# Designing a minibinder against a SUF Fe-S cluster assembly protein

The target is a NifU family protein from the SUF iron-sulfur cluster assembly system of Cerasicoccaceae, possibly a single domain of it. The binding site spans a helix near its N-terminus and neighbouring helices and loops.

Target sequence: MPLTPELYQEILLDHSKHPRARGLLEAPTHGAEAKNPEAGDEVALTLRTDPKGKIVAIGWEAAGSAVLRASCSLMSERVNGLDIDEAKALAGRFRAFLTGPEPAEAETDFWEDAAALGGIRHLPPRVKCAMLPWRALLAVEEV

Starting minibinder, 64 residues: MSRRERREREEEVRRIFRFIDLAKRYGFDEEEIFEWLSEMFPGFSPEELEELYKEYERRRRRRR

Here is the predicted structure of the unmutated complex.
């Protein structure tokens, strides 16, 4: 069943009030930082992978907009448990989801709760906020 | 203002009221609500959002 506009807002508010995976990891295998200097947004992202390359823990800190913080939480939920290279490939696909035409139901389903950020297509200035954690994900390097 | 533009603005005001109602149910305070409103509804100035919040509260009281 596709998400309704009210359900999207509920998901955003839930992730804002109860952020998943907030807090940098003490023993990460990978890390990155990203900034939107003009907006004052910043993210620090840490990951830990198992020997097979699966993400088994995520930890982030962010300073900036509410959209940024909700996106960090939604991204963490969406990519946890994935192979790290597959997760990194998602950054470009998510940008297309946010900036492209209204997506088909199958693409919306693919993103799960992160689809709640899909309304950003109507708020171009917020795209940078929503994308920042995904840019950090793409940029992670072994520590 | 055209009929289409007035309808679109009225729809957006309804979305703002629904958002305020939802955020209050999630326990957000007024400052947190205004942060979200400013980010999600950039076509409204801070002053306009403040007036809409007051109107939301006035309508809510009348329903009681």
């Amino acid at each position: 069943m596709p998400l309704t506009p009210e359900l999207y807002q509920e998901i955003l508010l839930d992730h804002s009030k109860h952020p998943r995976a907030r807090g940098l990891l003490e023993a990460p295998t990978h890390g990155a930082e990203a900034k939107n200097p003009e907006a004052g947004d910043e993210v620090a992202l840490t990951l830990r992978t198992d020997p097979k390359g699966k993400i088994v823990a995520i930890g982030w800190e962010a300073a900036g907009s509410a959209v940024l913080r909700a996106s960090c939480s939604l991204m963490s939920e969406r990519v946890n448990g994935l192979d790290i290279d597959e997760a990194k490939a998602l950054a470009g696909r998510f940008r297309a989801f946010l900036t492209g035409p209204e997506p088909a139901e199958a693409e919306t389903d693919f993103w799960e709760d992160a689809a709640a950020l899909g309304g950003i297509r109507h708020l171009p200035p917020r795209v940078k906020c929503a994308m920042l954690p995904w840019r950090a994900l793409l940029a992670v390097e072994e520590v | 203002m055209s009929r289409r533009e007035r309808r679109e603005r009225e729809e957006e005001v309804r979305r703002i009221f629904r958002f305020i109602d939802l955020a209050k149910r999630y326990g957000f305070d007024e400052e947190e609500i205004f942060e979200w409103l400013s980010e999600m509804f950039p076509g409204f100035s801070p002053e306009e959002l403040e007036e809409l919040y007051k109107e939301y509260e006035r309508r809510r009281r009348r329903r009681r």

At the start, binder residues F19, L22, A23, Y26 and F28 gather around target L13. On the binder's second helix, W36 lies against target L12, L13, S16, A66, V67 and A70, while E35 and E39 form salt bridges with target R69 and R126, respectively.

Each candidate mutates the best design so far, called the reference. All structures and binding effects here are computed rather than measured, and may be mistaken.

Candidate 1. Under M to L at position 40, predicted affinity for the target goes up. This second-helix methionine rests against target L123, whereas leucine only grazes it, so the contacts don't explain the gain. L40 enters the reference.

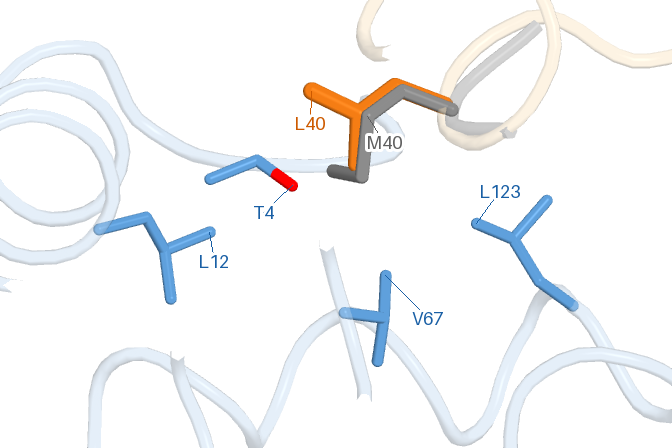
M to L at position 40, with the old side chain in gray, the new one in orange and target T4, L12, V67 and L123 in blue. Throughout, dashed lines are the polar contacts of just the one model drawn; the text goes by what most predictions agree on, which may be fewer bonds.

Candidate 2. R to A at position 62: probably a wash for predicted binding. Neither residue makes lasting contact with the target from this spot on the third helix. The reference keeps R62.

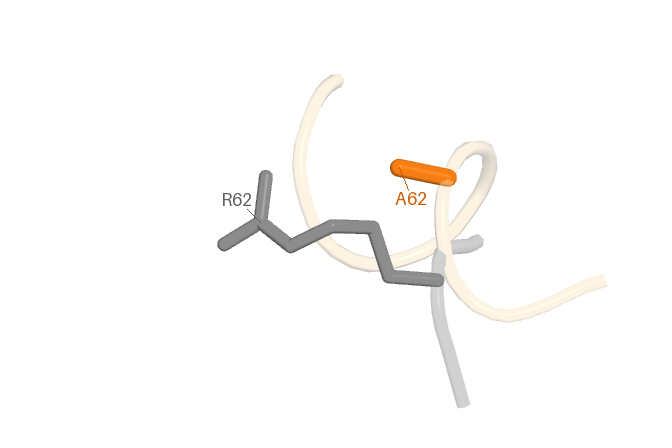
R to A at position 62, with no target residue near enough to draw.

Candidate 3. As I read the prediction, F to L at position 28 is a gain for binding. The smaller loop residue keeps target L13 and K17 but gives up S16. Binder Y26 gains a hydrogen bond to target E10, and binder W36 leaves target L13, so the benefit may come from neighbours resettling. L28 is carried forward.

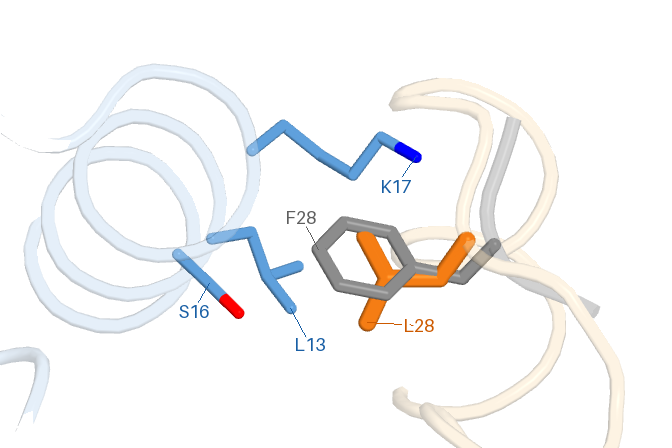
F to L at position 28, beside target L13, S16 and K17.

Candidate 4. Swapped into the reference, F to Y at position 41 does not appreciably alter predicted binding. The loop phenylalanine has no stable target contact, and tyrosine merely brushes target Q9, apparently too lightly to matter. The reference stands.

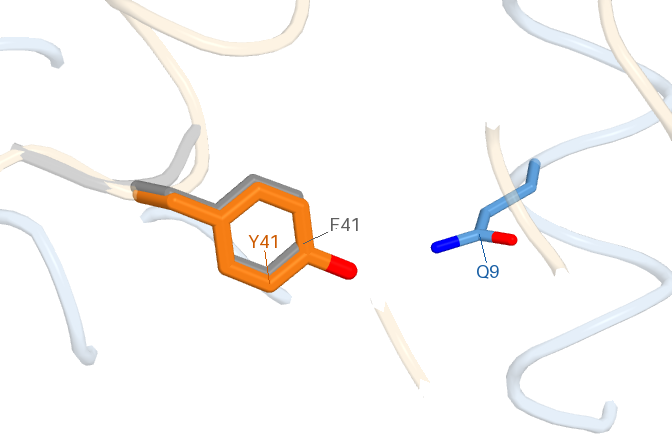
F to Y at position 41, near target Q9.

Candidate 5. This combines F to D at position 19, L to I at 22, Y to R at 26 and E to N at 35. What it does to predicted binding is reduce it sharply. In the reference, the first three positions cover target L13 and binder E35 pairs with target R69. The candidate cannot be placed reliably on the target. A charge beside the hydrophobic L13 is a plausible cause, but no mutation is isolated, and none is kept.

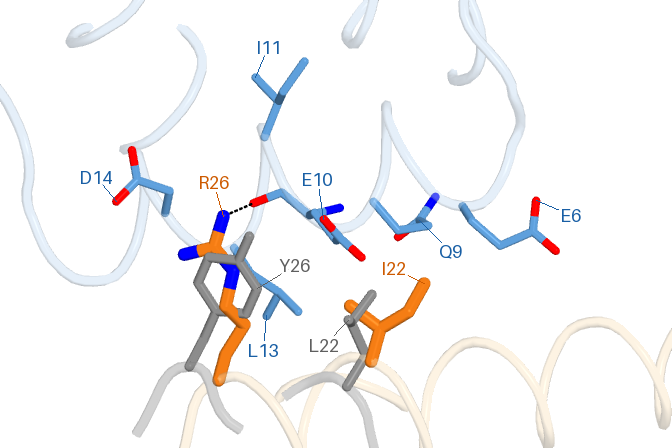
Y to R at position 26 and L to I at 22, with target residues including Q9, E10, L13 and D14.

Candidate 6. Under R to E at position 15, L to I at 22, L back to F at 28 and F to Y at 41, computed affinity goes up. Where binder R15 had no steady partner, E15 reaches from the first helix to target L3 and T4. It hydrogen-bonds to the T4 backbone and, through its own backbone, to target Q9.

Binder I22 keeps target E10 and L13 but drops Q9, F28 regains target S16, Y41 meets target M1, and binder R18 engages target E6 and Q9. Meanwhile, binder Y26 loses target E10, and binder E32 loses its salt bridge to target K17. A broader hold on the target's N-terminal end may outweigh those losses, though the credit belongs to the set. All four mutations enter the reference.

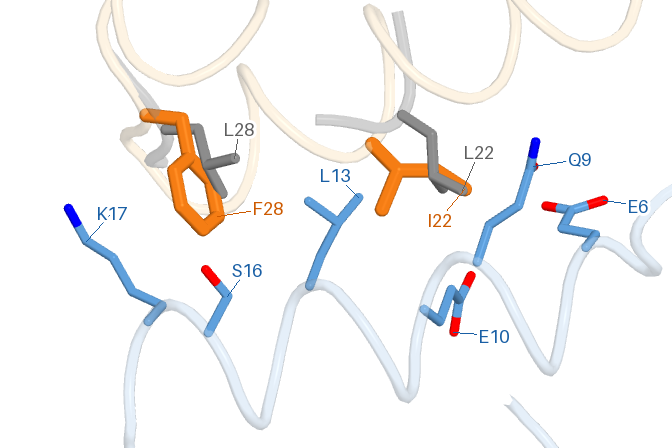
L to I at position 22 and L to F at 28, with target E6, Q9, E10, L13, S16 and K17.

Candidate 7. P to I at position 42: a probable wash in the prediction. Isoleucine keeps the loop's contact with target L123 and adds P125, while binder Y41 gains a hydrogen bond to target Q9. Extra contacts need not make a better design, and P42 stays.

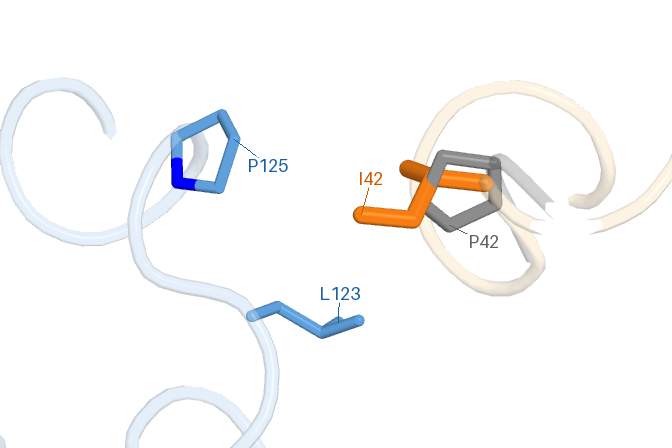
P to I at position 42, beside target L123 and P125.

Candidate 8. The way I see it, combining E to R at position 11, E to Q at 15, Y to R at 26 and E to Q at 35 is a non-event for predicted binding. Binder Y26 leans on target D14, while R26 forms salt bridges with both E10 and D14. However, binder positions 11 and 15 let go of target L3, and Q15 also loses target T4. Binder Q35 trades the salt bridge for hydrogen bonds to target R69 and the G64 backbone. Gains and losses may cancel, and the reference is unchanged.

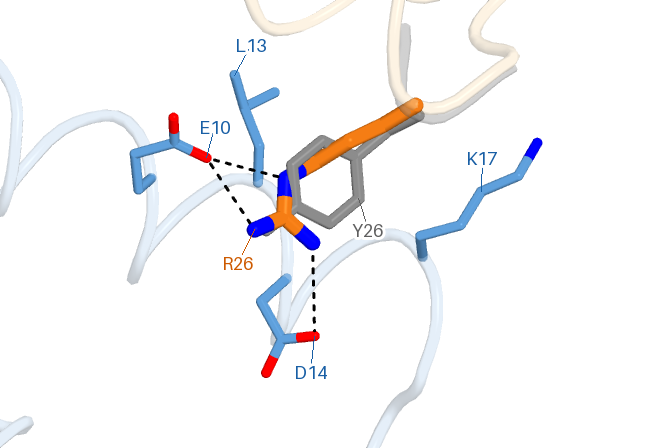
Y to R at position 26, with target E10, L13, D14 and K17.

Candidate 9. Here the mutations are E to D at position 15, F to M at 19, A to I at 23 and P to A at 42. Their expected effect is to reduce binding greatly. The original residues touch target L3, T4, Q9, L13 and L123, but no dependable bound arrangement emerges for their replacements. Losing the ring at 19 or crowding target L13 from position 23 could be responsible, though the effects can't be separated. The set is dropped.

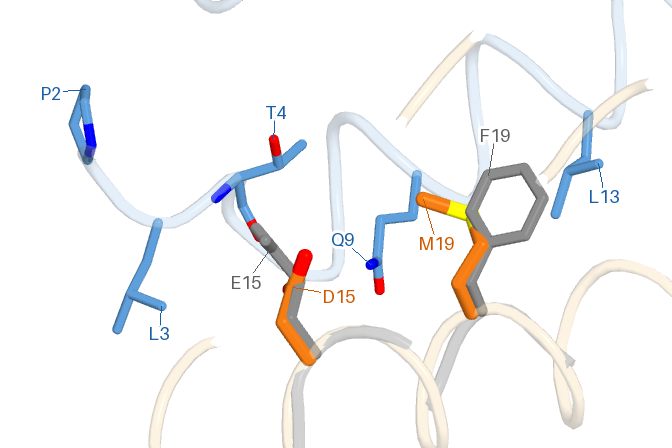
E to D at position 15 and F to M at 19, laid onto the reference's pose beside target P2, L3, T4, Q9 and L13.

Candidate 10. What E to Q at position 15, F to L at 17, G to D at 27 and E to Q at 35 do to modelled binding is essentially nothing. Binder Q15 again loses target L3 and T4, and Q35 again hydrogen-bonds to target G64 and R69. Position 17 stays out of the interface, and position 27 keeps its backbone hydrogen bond to target K17. Neither glutamate seems indispensable, but the reference stays.

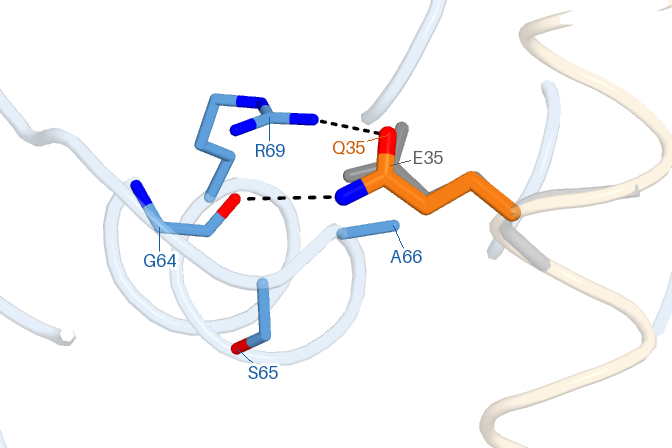
E to Q at position 35, with target G64, S65, A66 and R69.

Candidate 11. Under G to D at position 27 alone, predicted affinity holds steady. Both loop residues bond to target K17 through the backbone, and the new acid forms no salt bridge with it, which may explain the indifference. G27 remains.

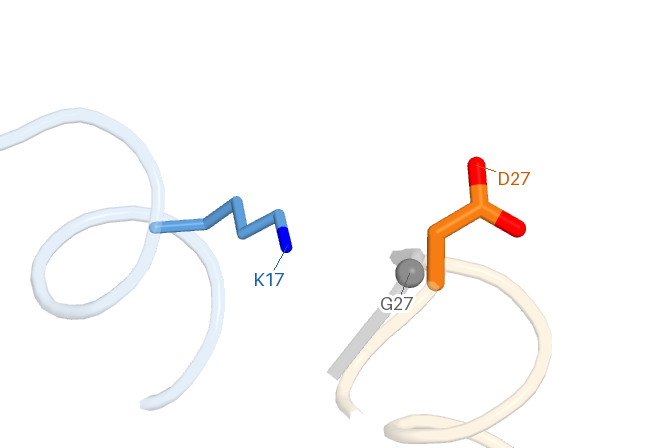
G to D at position 27, beside target K17.

Candidate 12. E to Q at position 15, F to V at 19, E to R at 39 and L to W at 40: a severe predicted impairment. Binder V19 no longer reaches target L13. Binder R39 loses the hydrogen bonds to the target's A66 and V67 backbone and puts a positive charge beside target R126, formerly a salt-bridge partner. The bulky W40 touches more of the target, including L12 and I120, but apparently cannot compensate. The blame can't be pinned on one mutation, and none is kept.

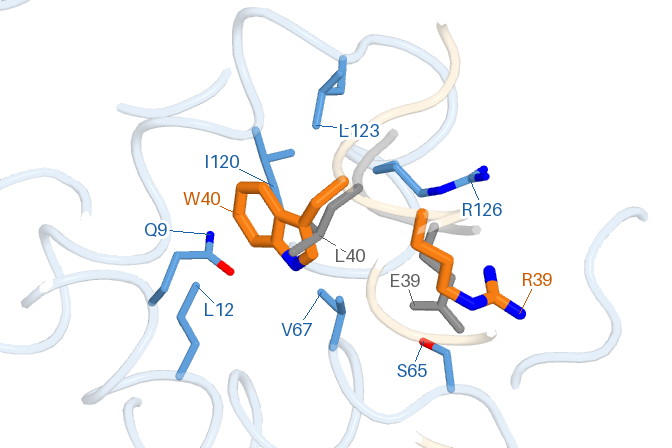
E to R at position 39 and L to W at 40, with target residues including L12, V67, I120, L123 and R126.

Candidate 13. To my eye, E to Y at position 39 is a large loss for predicted binding. Tyrosine lies against target V67, L117, I120 and R126 and hydrogen-bonds to the L117 backbone. It gives up the R126 salt bridge and the bonds to the A66 and V67 backbone, suggesting that this spot suits a carboxylate, which can accept backbone hydrogen bonds while pairing with arginine. E39 stays.

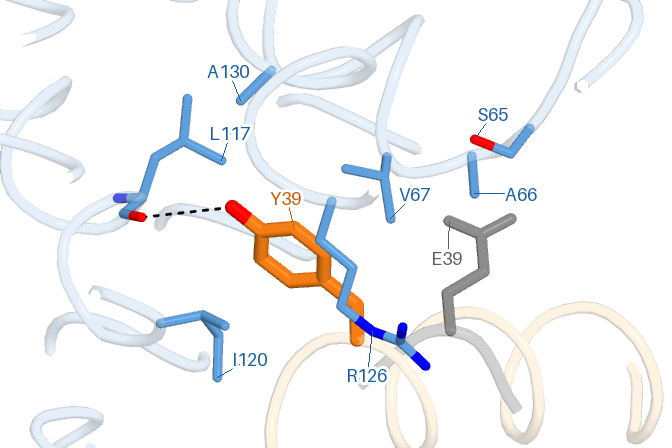
E to Y at position 39, with target residues including A66, V67, L117 and R126.

Candidate 14. Swapped into the reference, F to D at position 28 badly impairs modelled binding. The ring covers target L13, S16 and K17, while the aspartate version finds no convincing placement. Since leucine also serves here, hydrophobic cover probably matters more than an acid near that lysine. F28 is retained.

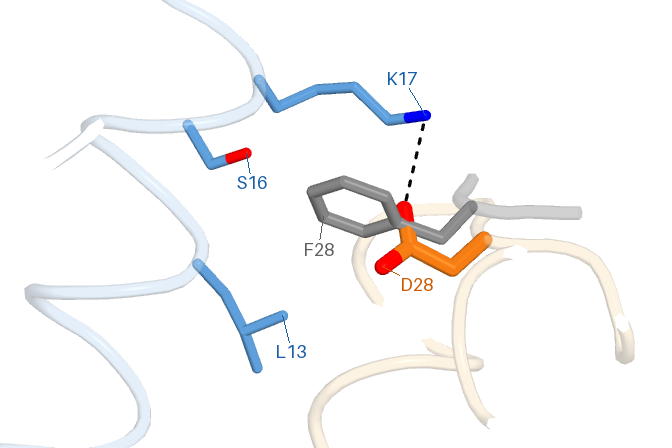
F to D at position 28, with target L13, S16 and K17.

Candidate 15. What E to R at position 12 does to expected binding is next to nothing. The first-helix glutamate only skims target M1 and L3, and arginine makes no lasting contact. Binder E15 also slips off target L3, a contact that appears dispensable. The reference stands.

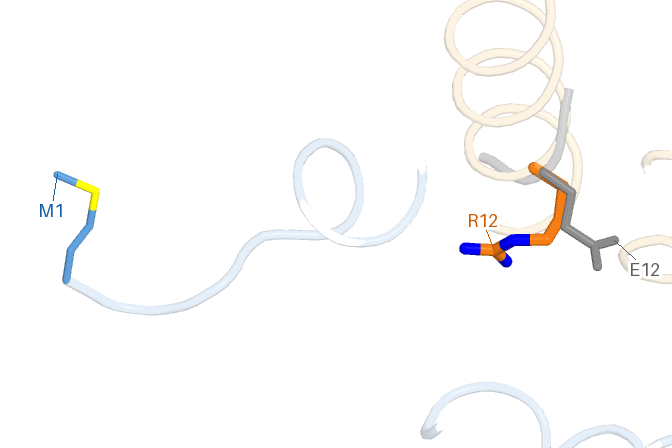
E to R at position 12, near target M1.

Candidate 16. Under F to S at position 19, predicted affinity goes down steeply. Serine hydrogen-bonds to target Q9 but loses the ring's packing against Q9 and L13, and binder E15 and R18 shed contacts too. A small polar group seems a poor substitute for hydrophobic bulk, which fits the losses in candidates 5, 9 and 12, all lacking F19. The phenylalanine stays.

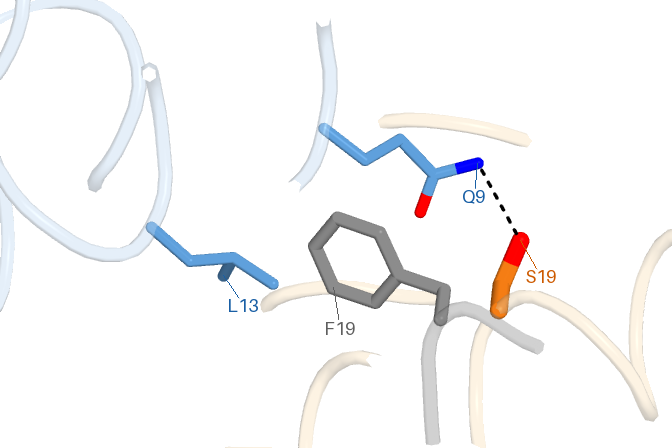
F to S at position 19, beside target Q9 and L13.

The best design is candidate 6, predicted to bind far better than the start, with a confidently modelled interface. It carries R to E at position 15, L to I at 22, M to L at 40 and F to Y at 41, with position 28 back at phenylalanine.

Final sequence: MSRRERREREEEVREIFRFIDIAKRYGFDEEEIFEWLSELYPGFSPEELEELYKEYERRRRRRR

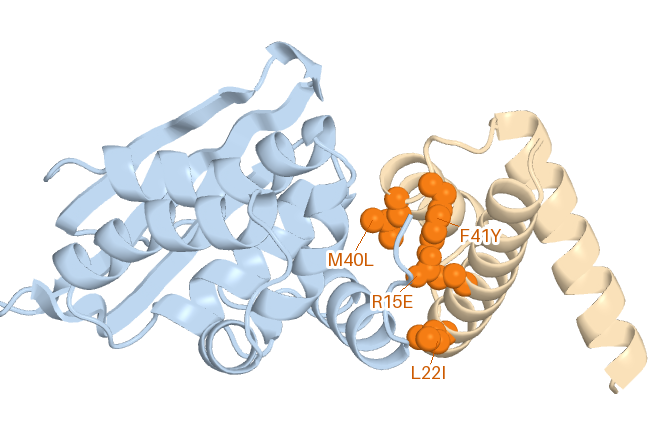
The final complex, with the target in pale blue, the binder in pale orange and side chains that differ from the start as orange spheres.

For this target, the predictions favor hydrophobic cover over its L13: phenylalanine at binder position 19 and phenylalanine or leucine at 28, alongside I22 and A23. They also favor glutamate at 39, facing target R126 and the A66 and V67 backbone, and leucine over methionine at 40. Binder W36 sits centrally in the interface, though it is never varied. Reaching the target's N-terminal end with E15 and Y41 is favored as part of a combination, while the mutations tried singly at 12, 27, 42 and 62 change little. The predictions argue against a small polar residue at 19, an acid at 28, and trading the carboxylate at 39 for bulk or, probably, positive charge.